# Side-chain replacements in a minibinder against a twin-arginine signal protein

A tryptophan on one of the target's helices sits among aromatic and methionine side chains, right beside an aspartate. This site belongs to a twin-arginine translocation signal domain-containing protein from Alphaproteobacteria, paired here with an 82-residue minibinder. All structures and binding effects described are computed, and none is measured.

Target sequence: MNLRTTDRRDVLKFATAAMAAALALQPGSGHALGSRNSMIYQLRIYEIFEHNKAAFHARFRDHAVRIMKTYGFDFASLWETATPEKTEFVYLLRWPDAETMKASWDRFMADQEWQRIKDETGARDGKMVGAIEDRAMQAVDYAPRI

Starting binder: MLIRFTISLDGIRVDVRELRRNPDGRYTLTMVVRADGEERELEVESDVNVFSFNVRQDGINVFVFVRFDEARREFSFLDGRV

Folding the sequences together gives this model.
Amino acid sequence: MNLRTTDRRDVLKFATAAMAAALALQPGSGHALGSRNSMIYQLRIYEIFEHNKAAFHARFRDHAVRIMKTYGFDFASLWETATPEKTEFVYLLRWPDAETMKASWDRFMADQEWQRIKDETGARDGKMVGAIEDRAMQAVDYAPRI
Amino acid sequence: MLIRFTISLDGIRVDVRELRRNPDGRYTLTMVVRADGEERELEVESDVNVFSFNVRQDGINVFVFVRFDEARREFSFLDGRV
Repeated sequence: MNLRTTDRRDVLKFATAAMAAALALQPGSGHALGSRNSMIYQLRIYEIFEHNKAAFHARFRDHAVRIMKTYGFDFASLWETATPEKTEFVYLLRWPDAETMKASWDRFMADQEWQRIKDETGARDGKMVGAIEDRAMQAVDYAPRI
Repeated sequence: MLIRFTISLDGIRVDVRELRRNPDGRYTLTMVVRADGEERELEVESDVNVFSFNVRQDGINVFVFVRFDEARREFSFLDGRV
């Protein structure tokens, strides 16, 4: 079943850079390759819209963060940026490893309260998120701790 | 359990071959994923009825979520936007 128009494509596409990093983190010998204390940092960059970003922030602040934390999401920070062409919401997550990251996302996306909230806010406030970029990263050895 | 189910969205096709409940209570989903003229068999595990995995499409990697509806015994793609 496919949605028509531009909203259909947004359902699936939000993980370009994260897929490249996820391939580097695929099961195998990643833990055995000398990277014993490699935290994974997951950078999420959302296009959001000026006309309804207050509703976006309300949903994220008042509902998403709370629910995500119950599934082990660990927020390092959250930001907003803007250029003349677009406004973006950016957040950085910390994960102990790729298996934990996958499990937490699966559990969060299965949460029925979250699904109900998405349905209700989508009906009430319209589309609040456009394009998404997602990058899973490891700190270089000279990086400050964050 | 042996279950055949096909879903498609935005040029990604998933053919489910099997959904297994492991002794530890986790699910294992076996499927064939087609995108960009390529086909790949995947086996993914999950503690819940949602399964995430990566797919190459249009030269980029896409992170997708598939849900199993236990009551209807159906699969669907999920909206991954938070």

The tryptophan is target W105, and the aspartate is D106. Each variant is made from, and compared with, the working design, meaning the best design so far.

## F5E and V82F

Binder F5, in strand 1, has no steady target contact. The terminal V82 nestles among target Y46, F60, M68, W105, F108 and W114. What do glutamate at 5 and phenylalanine at 82 do?

Prediction: The modelled interface improves, and this variant becomes the working design. F82 only grazes target V129, suggesting that it does not fit the pocket. The pose shifts: binder S46 gains a hydrogen bond to target D106, binder F63 meets target W105 and D134, and some contacts with target L12 disappear. Neither replacement can be credited alone.

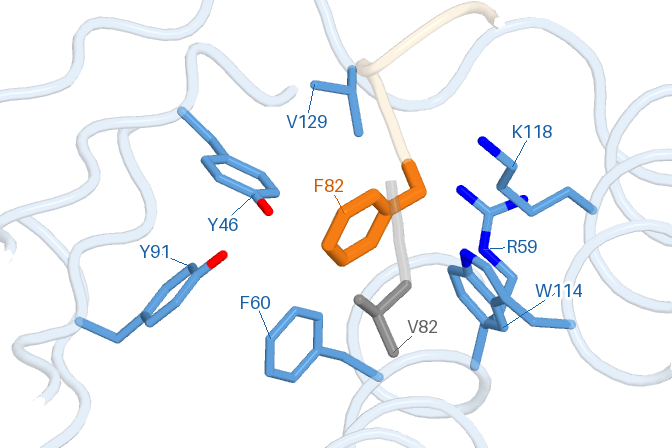
V82F near target Y46, F60, W114 and V129, with the old side chain gray, the new one orange and target residues blue. The close-ups each come from a single predicted structure, whose polar contacts are dashed; the text goes by what most predictions agree on, which may be fewer bonds.

## L2K and E18K

Neither binder L2, in a loop, nor E18, in strand 2, holds a target contact. Does lysine at both positions matter?

Prediction: The variant is predicted to bind about as well, and the working design stays. The pose shifts, but neither lysine engages the target.

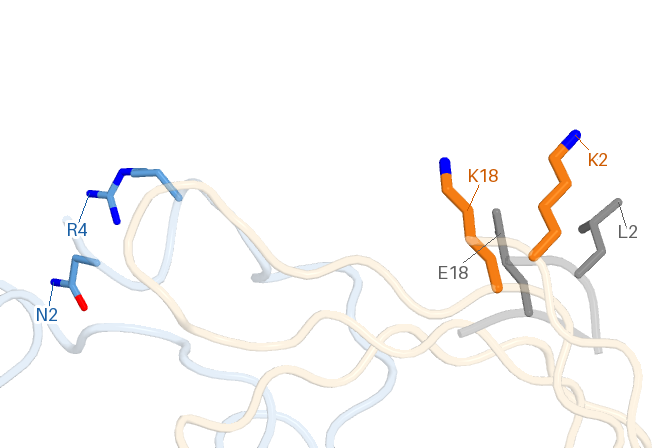
E18K and L2K with target N2 and R4.

## E18D and V48T

Binder E18 lies off the interface, while loop residue V48 rests against target D106, R107 and A110. What follows from a shorter acid at 18 and threonine at 48?

Prediction: The modelled interface deteriorates, so the pair is dropped. T48 still meets R107 and A110 and hydrogen-bonds to the D106 backbone. That bond may not repay the cost of taking a hydroxyl out of water.

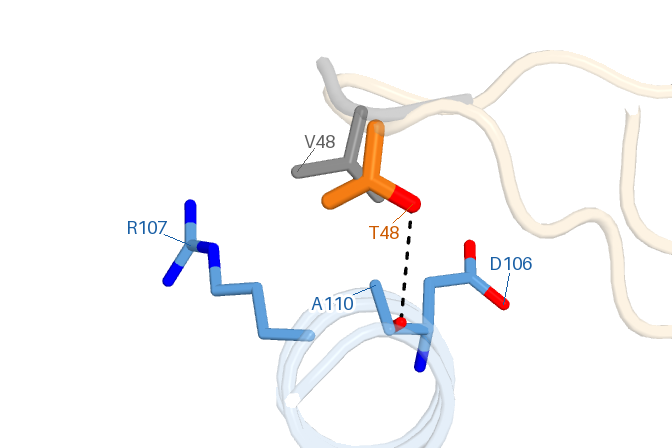
V48T with target D106, R107 and A110.

## D24Q and S52K

Binder loop residue D24 brushes target R9, and S52, in strand 5, hydrogen-bonds to target D106 through both backbone and side chain. How do glutamine and lysine fare?

Prediction: This variant is predicted to bind far worse and is set aside. It has no reliable pose from which to read contacts. Lysine could in principle pair with aspartate, but it may be too long for the space serine occupies.

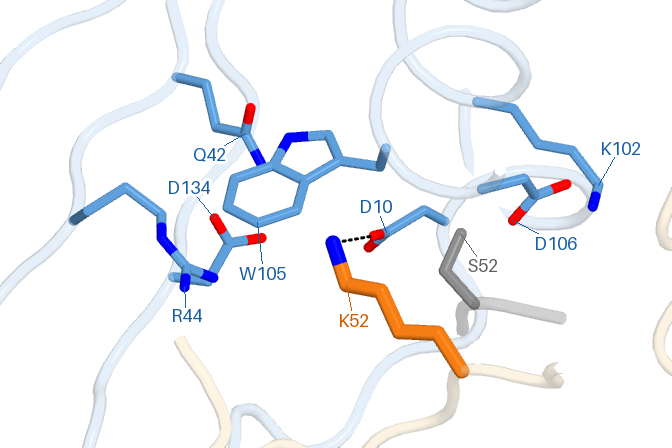
S52K with target K102, W105, D106 and D134.

## R20Y and V50K

Binder R20, in strand 2, makes no lasting contact, whereas V50, in strand 5, lies against target D106, M109 and A110. What happens with tyrosine at 20 and lysine at 50?

Prediction: The modelled interface deteriorates sharply, and neither replacement is kept. The binder cannot be placed with confidence. A plausible cause is the long, charged lysine on the largely nonpolar patch formed by M109 and A110.

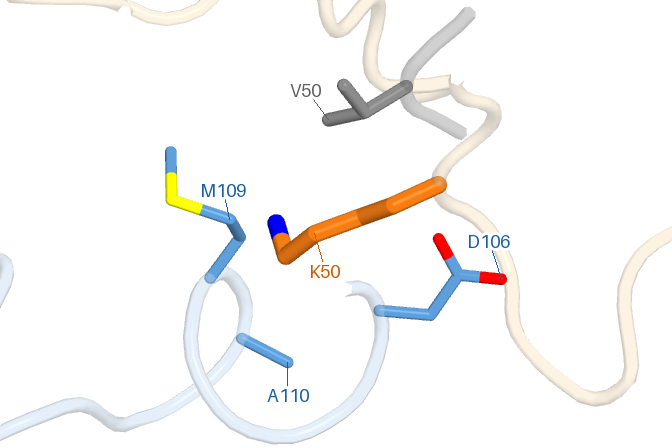
V50K with target D106, M109 and A110.

## N22W and E43W

Binder N22 and E43, in strands 2 and 4, both lack steady target contacts. Does a tryptophan at each change anything?

Prediction: Modelled binding is essentially unchanged, and the working design stands. Neither ring finds a partner on the target, although binder N54 gains a hydrogen bond to target D134 as the pose shifts.

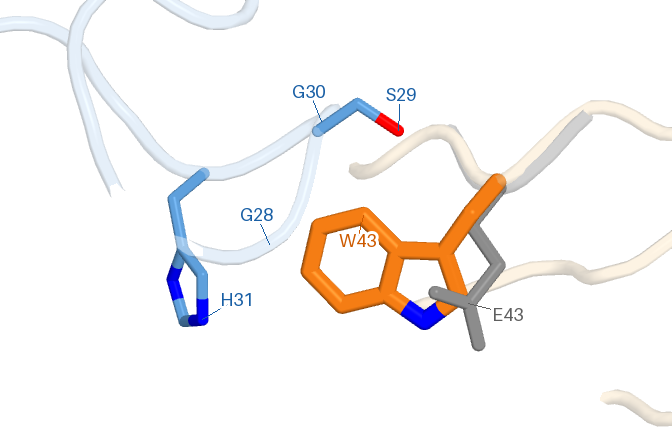
E43W with target G28, S29, G30 and H31.

## N22E and V50R

Binder N22 is clear of the target, and V50 covers target D106, M109 and A110. What is the effect of glutamate at 22 with arginine at 50?

Prediction: The variant is predicted to bind much worse and is discarded. R50 keeps valine's neighbors and adds a hydrogen bond to the M109 backbone, so the contacts alone do not explain the loss. As with lysine, partly burying a charge here may be costly.

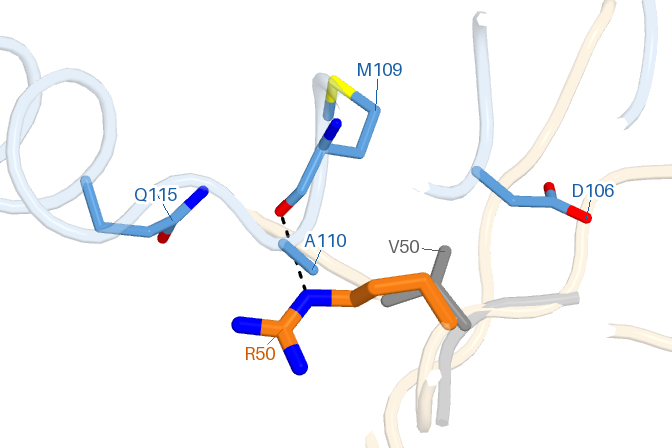
V50R with target D106, M109, A110 and Q115.

## V48W and S52R

Binder V48 leans on target D106, R107 and A110, while S52 hydrogen-bonds to D106. How does this helix receive tryptophan and arginine?

Prediction: The modelled interface deteriorates severely, leaving no dependable pose, and the working design is retained. Either large side chain could hold the binder away from the helix, and their effects cannot be separated.

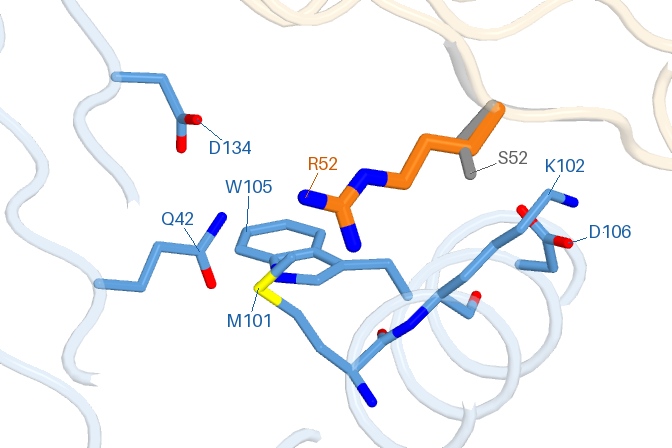
S52R with target K102, W105, D106 and D134.

## E18Q and S52Y

Binder E18 has no target partner, and S52 offers its hydroxyl to target D106. What comes of glutamine at 18 and tyrosine, which also carries a hydroxyl, at 52?

Prediction: Binding is predicted to be far worse, so both are dropped. Y52 keeps the backbone hydrogen bond to D106 but loses the side-chain one. Together with the lysine and arginine variants, this suggests that position 52 needs a short side chain.

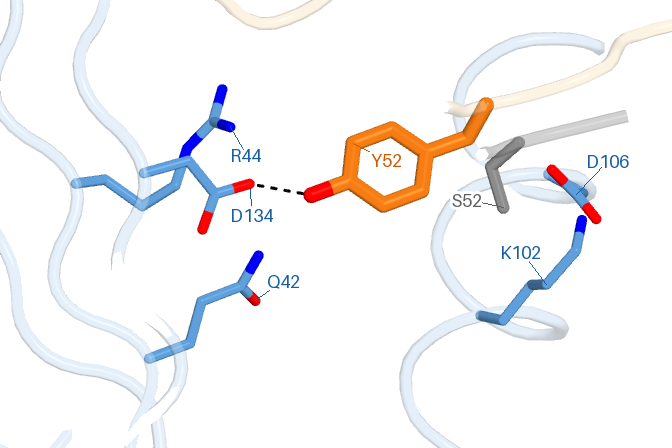
S52Y with target Q42, R44, K102, D106 and D134.

## R21H and R26E

Binder R21, in strand 2, and R26, in strand 3, form no stable target contacts. Does exchanging them for histidine and glutamate make a difference?

Prediction: The modelled interface holds about level, and the pair is not carried forward. The pose moves, but both positions remain out of contact, which probably explains why the change in charge matters little.

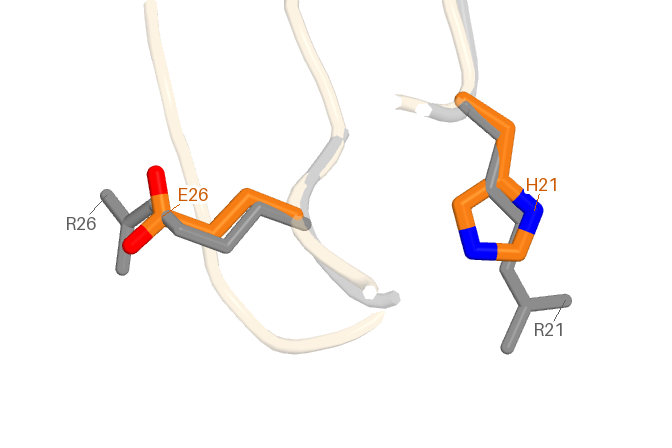
R21H and R26E, with no target residue near enough to draw.

## D24I and R81V

Both binder residues lie in loops: D24 skims target R9, and R81 lightly touches target K127, V129, G130 and I132. What do branched nonpolar side chains do here?

Prediction: The variant is predicted to bind much as before, so the working design stays. I24 has no steady contact, and V81 only brushes target R59, K118 and V129. Neither seems to bury much surface.

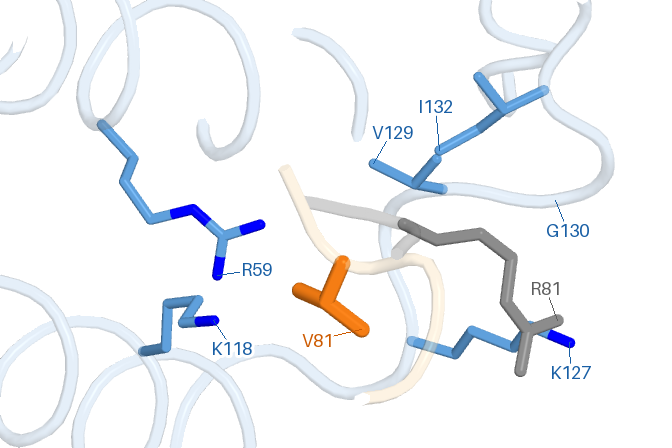
R81V with target R59, K118, K127 and V129.

## R26W and F51N

Binder R26 has no regular target contact, and F51, in strand 5, only grazes target D106. How does the design respond to tryptophan at 26 and asparagine at 51?

Prediction: The modelled interface deteriorates greatly, with no trustworthy pose, and the variant is dropped. The old target contacts do not account for this. Because side chains alternate along a strand, F51 should point away from V50 and S52 and may support the binder's own core.

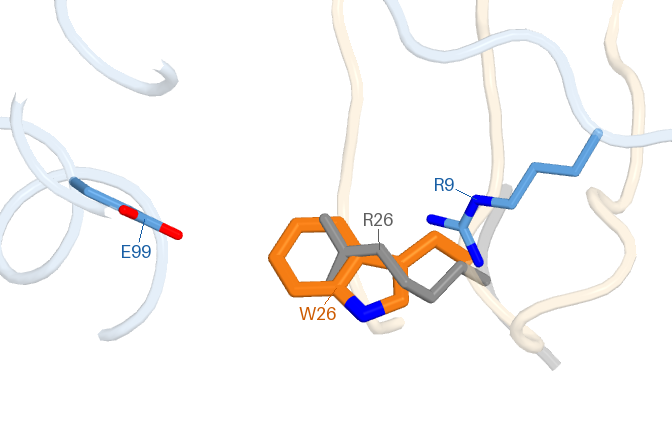
R26W with target R9 and E99.

## F63M and F82V

Binder F63, in strand 6, lies against target W105 and D134, while F82 just reaches target V129. What happens with methionine at 63 and a return to valine at 82?

Prediction: This variant is predicted to bind better and becomes the working design. V82 sits among target Y46, F60, M68, W105, F108 and W114, with a backbone hydrogen bond to R59. M63 keeps the W105 contact, and binder N54 gains a hydrogen bond to target D134. Refilling the pocket is a likely contributor, though flexible methionine may also help.

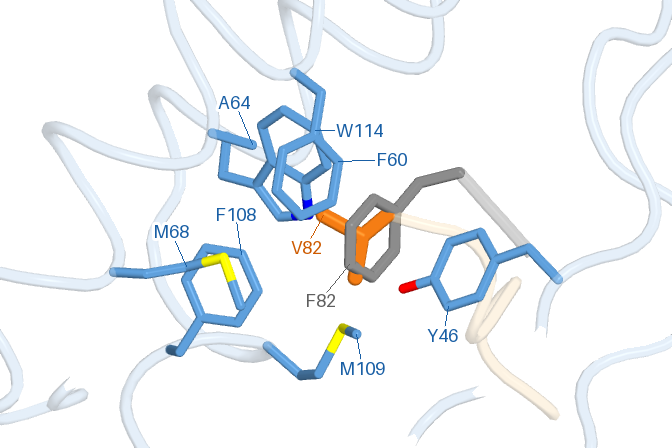
F82V with target Y46, F60, M68, F108 and W114.

## F51N and G80I

Binder F51 makes glancing contact with target D106, as loop residue G80 does with target R44, M109, K118 and I132. What results from asparagine at 51 and isoleucine at 80?

Prediction: Binding is predicted to be much worse, the pose is uncertain, and neither replacement is kept. Both variants containing F51N fare alike, which casts suspicion on it without isolating it. Isoleucine could also restrict the loop leading to binder V82.

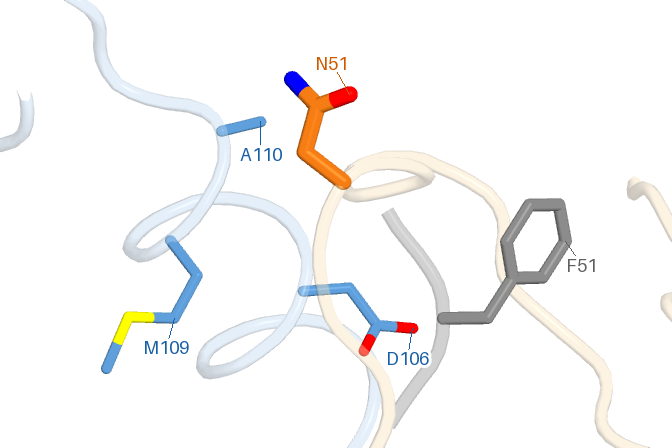
F51N with target D106, M109 and A110.

## L2I and E5Q

Binder L2 and E5 sit near the amino terminus without steady target contacts. Do the similar residues isoleucine and glutamine alter the picture?

Prediction: The modelled interface is about the same, and the working design keeps L2 and E5. Neither new residue engages the target, and a negative charge at 5 appears unnecessary.

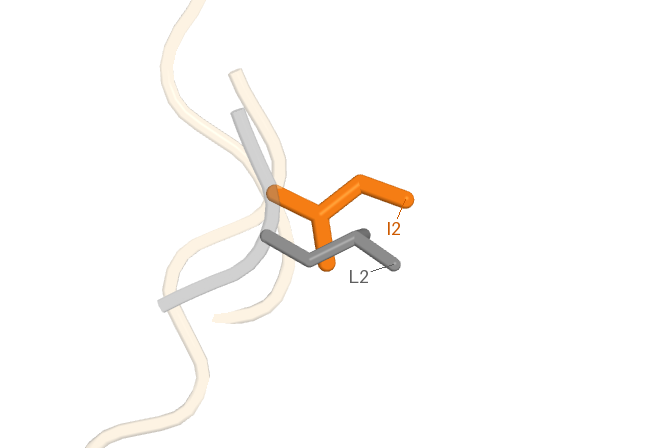
L2I, with no target residue close enough to show.

## N54V and N61G

Binder N54, in strand 5, hydrogen-bonds to target D134. N61, in strand 6, bonds to the D134 backbone through its own backbone and side chain. How do valine and glycine compare?

Prediction: The variant is predicted to bind worse and is not adopted. V54 only skims target F14 and T16, and G61 scarcely meets D134. The shifted pose adds contacts, including a salt bridge from binder D79 to target K118, but these apparently do not offset the lost hydrogen bonds.

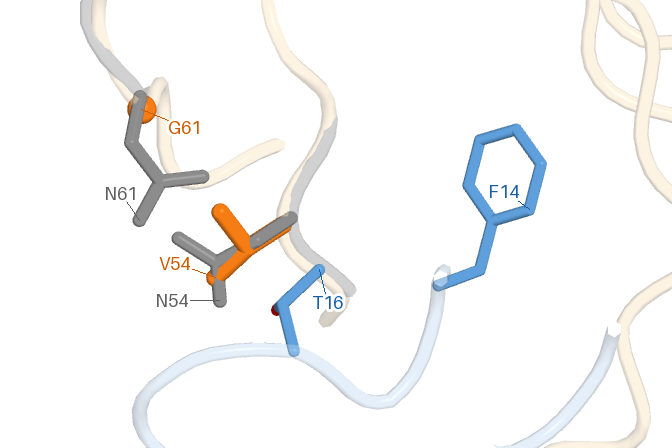
N54V and N61G with target F14 and T16.

## The design with F5E and F63M

The best design overall comes from the F63M and F82V variant. It differs from the start only by F5E and F63M, and is predicted to bind far better, with a confidently modelled interface.

Final binder: MLIRETISLDGIRVDVRELRRNPDGRYTLTMVVRADGEERELEVESDVNVFSFNVRQDGINVMVFVRFDEARREFSFLDGRV

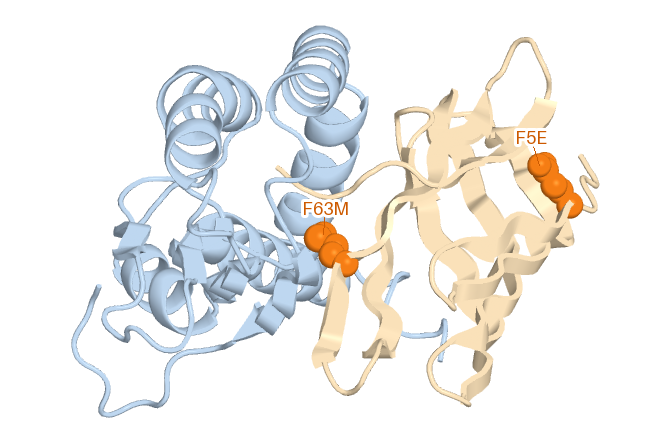
The whole final complex, with the target pale blue, the binder pale orange and the side chains that differ from the start as orange spheres.

## What this target wants from a binder

The predictions favor compact side chains against the target helix that carries D106. These are valines at binder positions 48 and 50, beside target A110, and serine at 52, hydrogen-bonded to D106. Binder S46 also bonds to D106 and binder D47 pairs with target R107, although neither is varied here.

Around target W105, the favored combination is nonpolar: binder M63 and F65, with V82 in the aromatic pocket. At target D134, the predictions favor hydrogen-bonding side chains, supplied by binder N54 and N61.

The predictions argue against long, charged residues at binder position 50, large ones at 52, and removing both asparagines at 54 and 61. Less certainly, they discourage polar or bulky residues at 48 and the loss of F51, which may support the fold. Since replacements come in pairs, each of these single-position preferences remains an inference.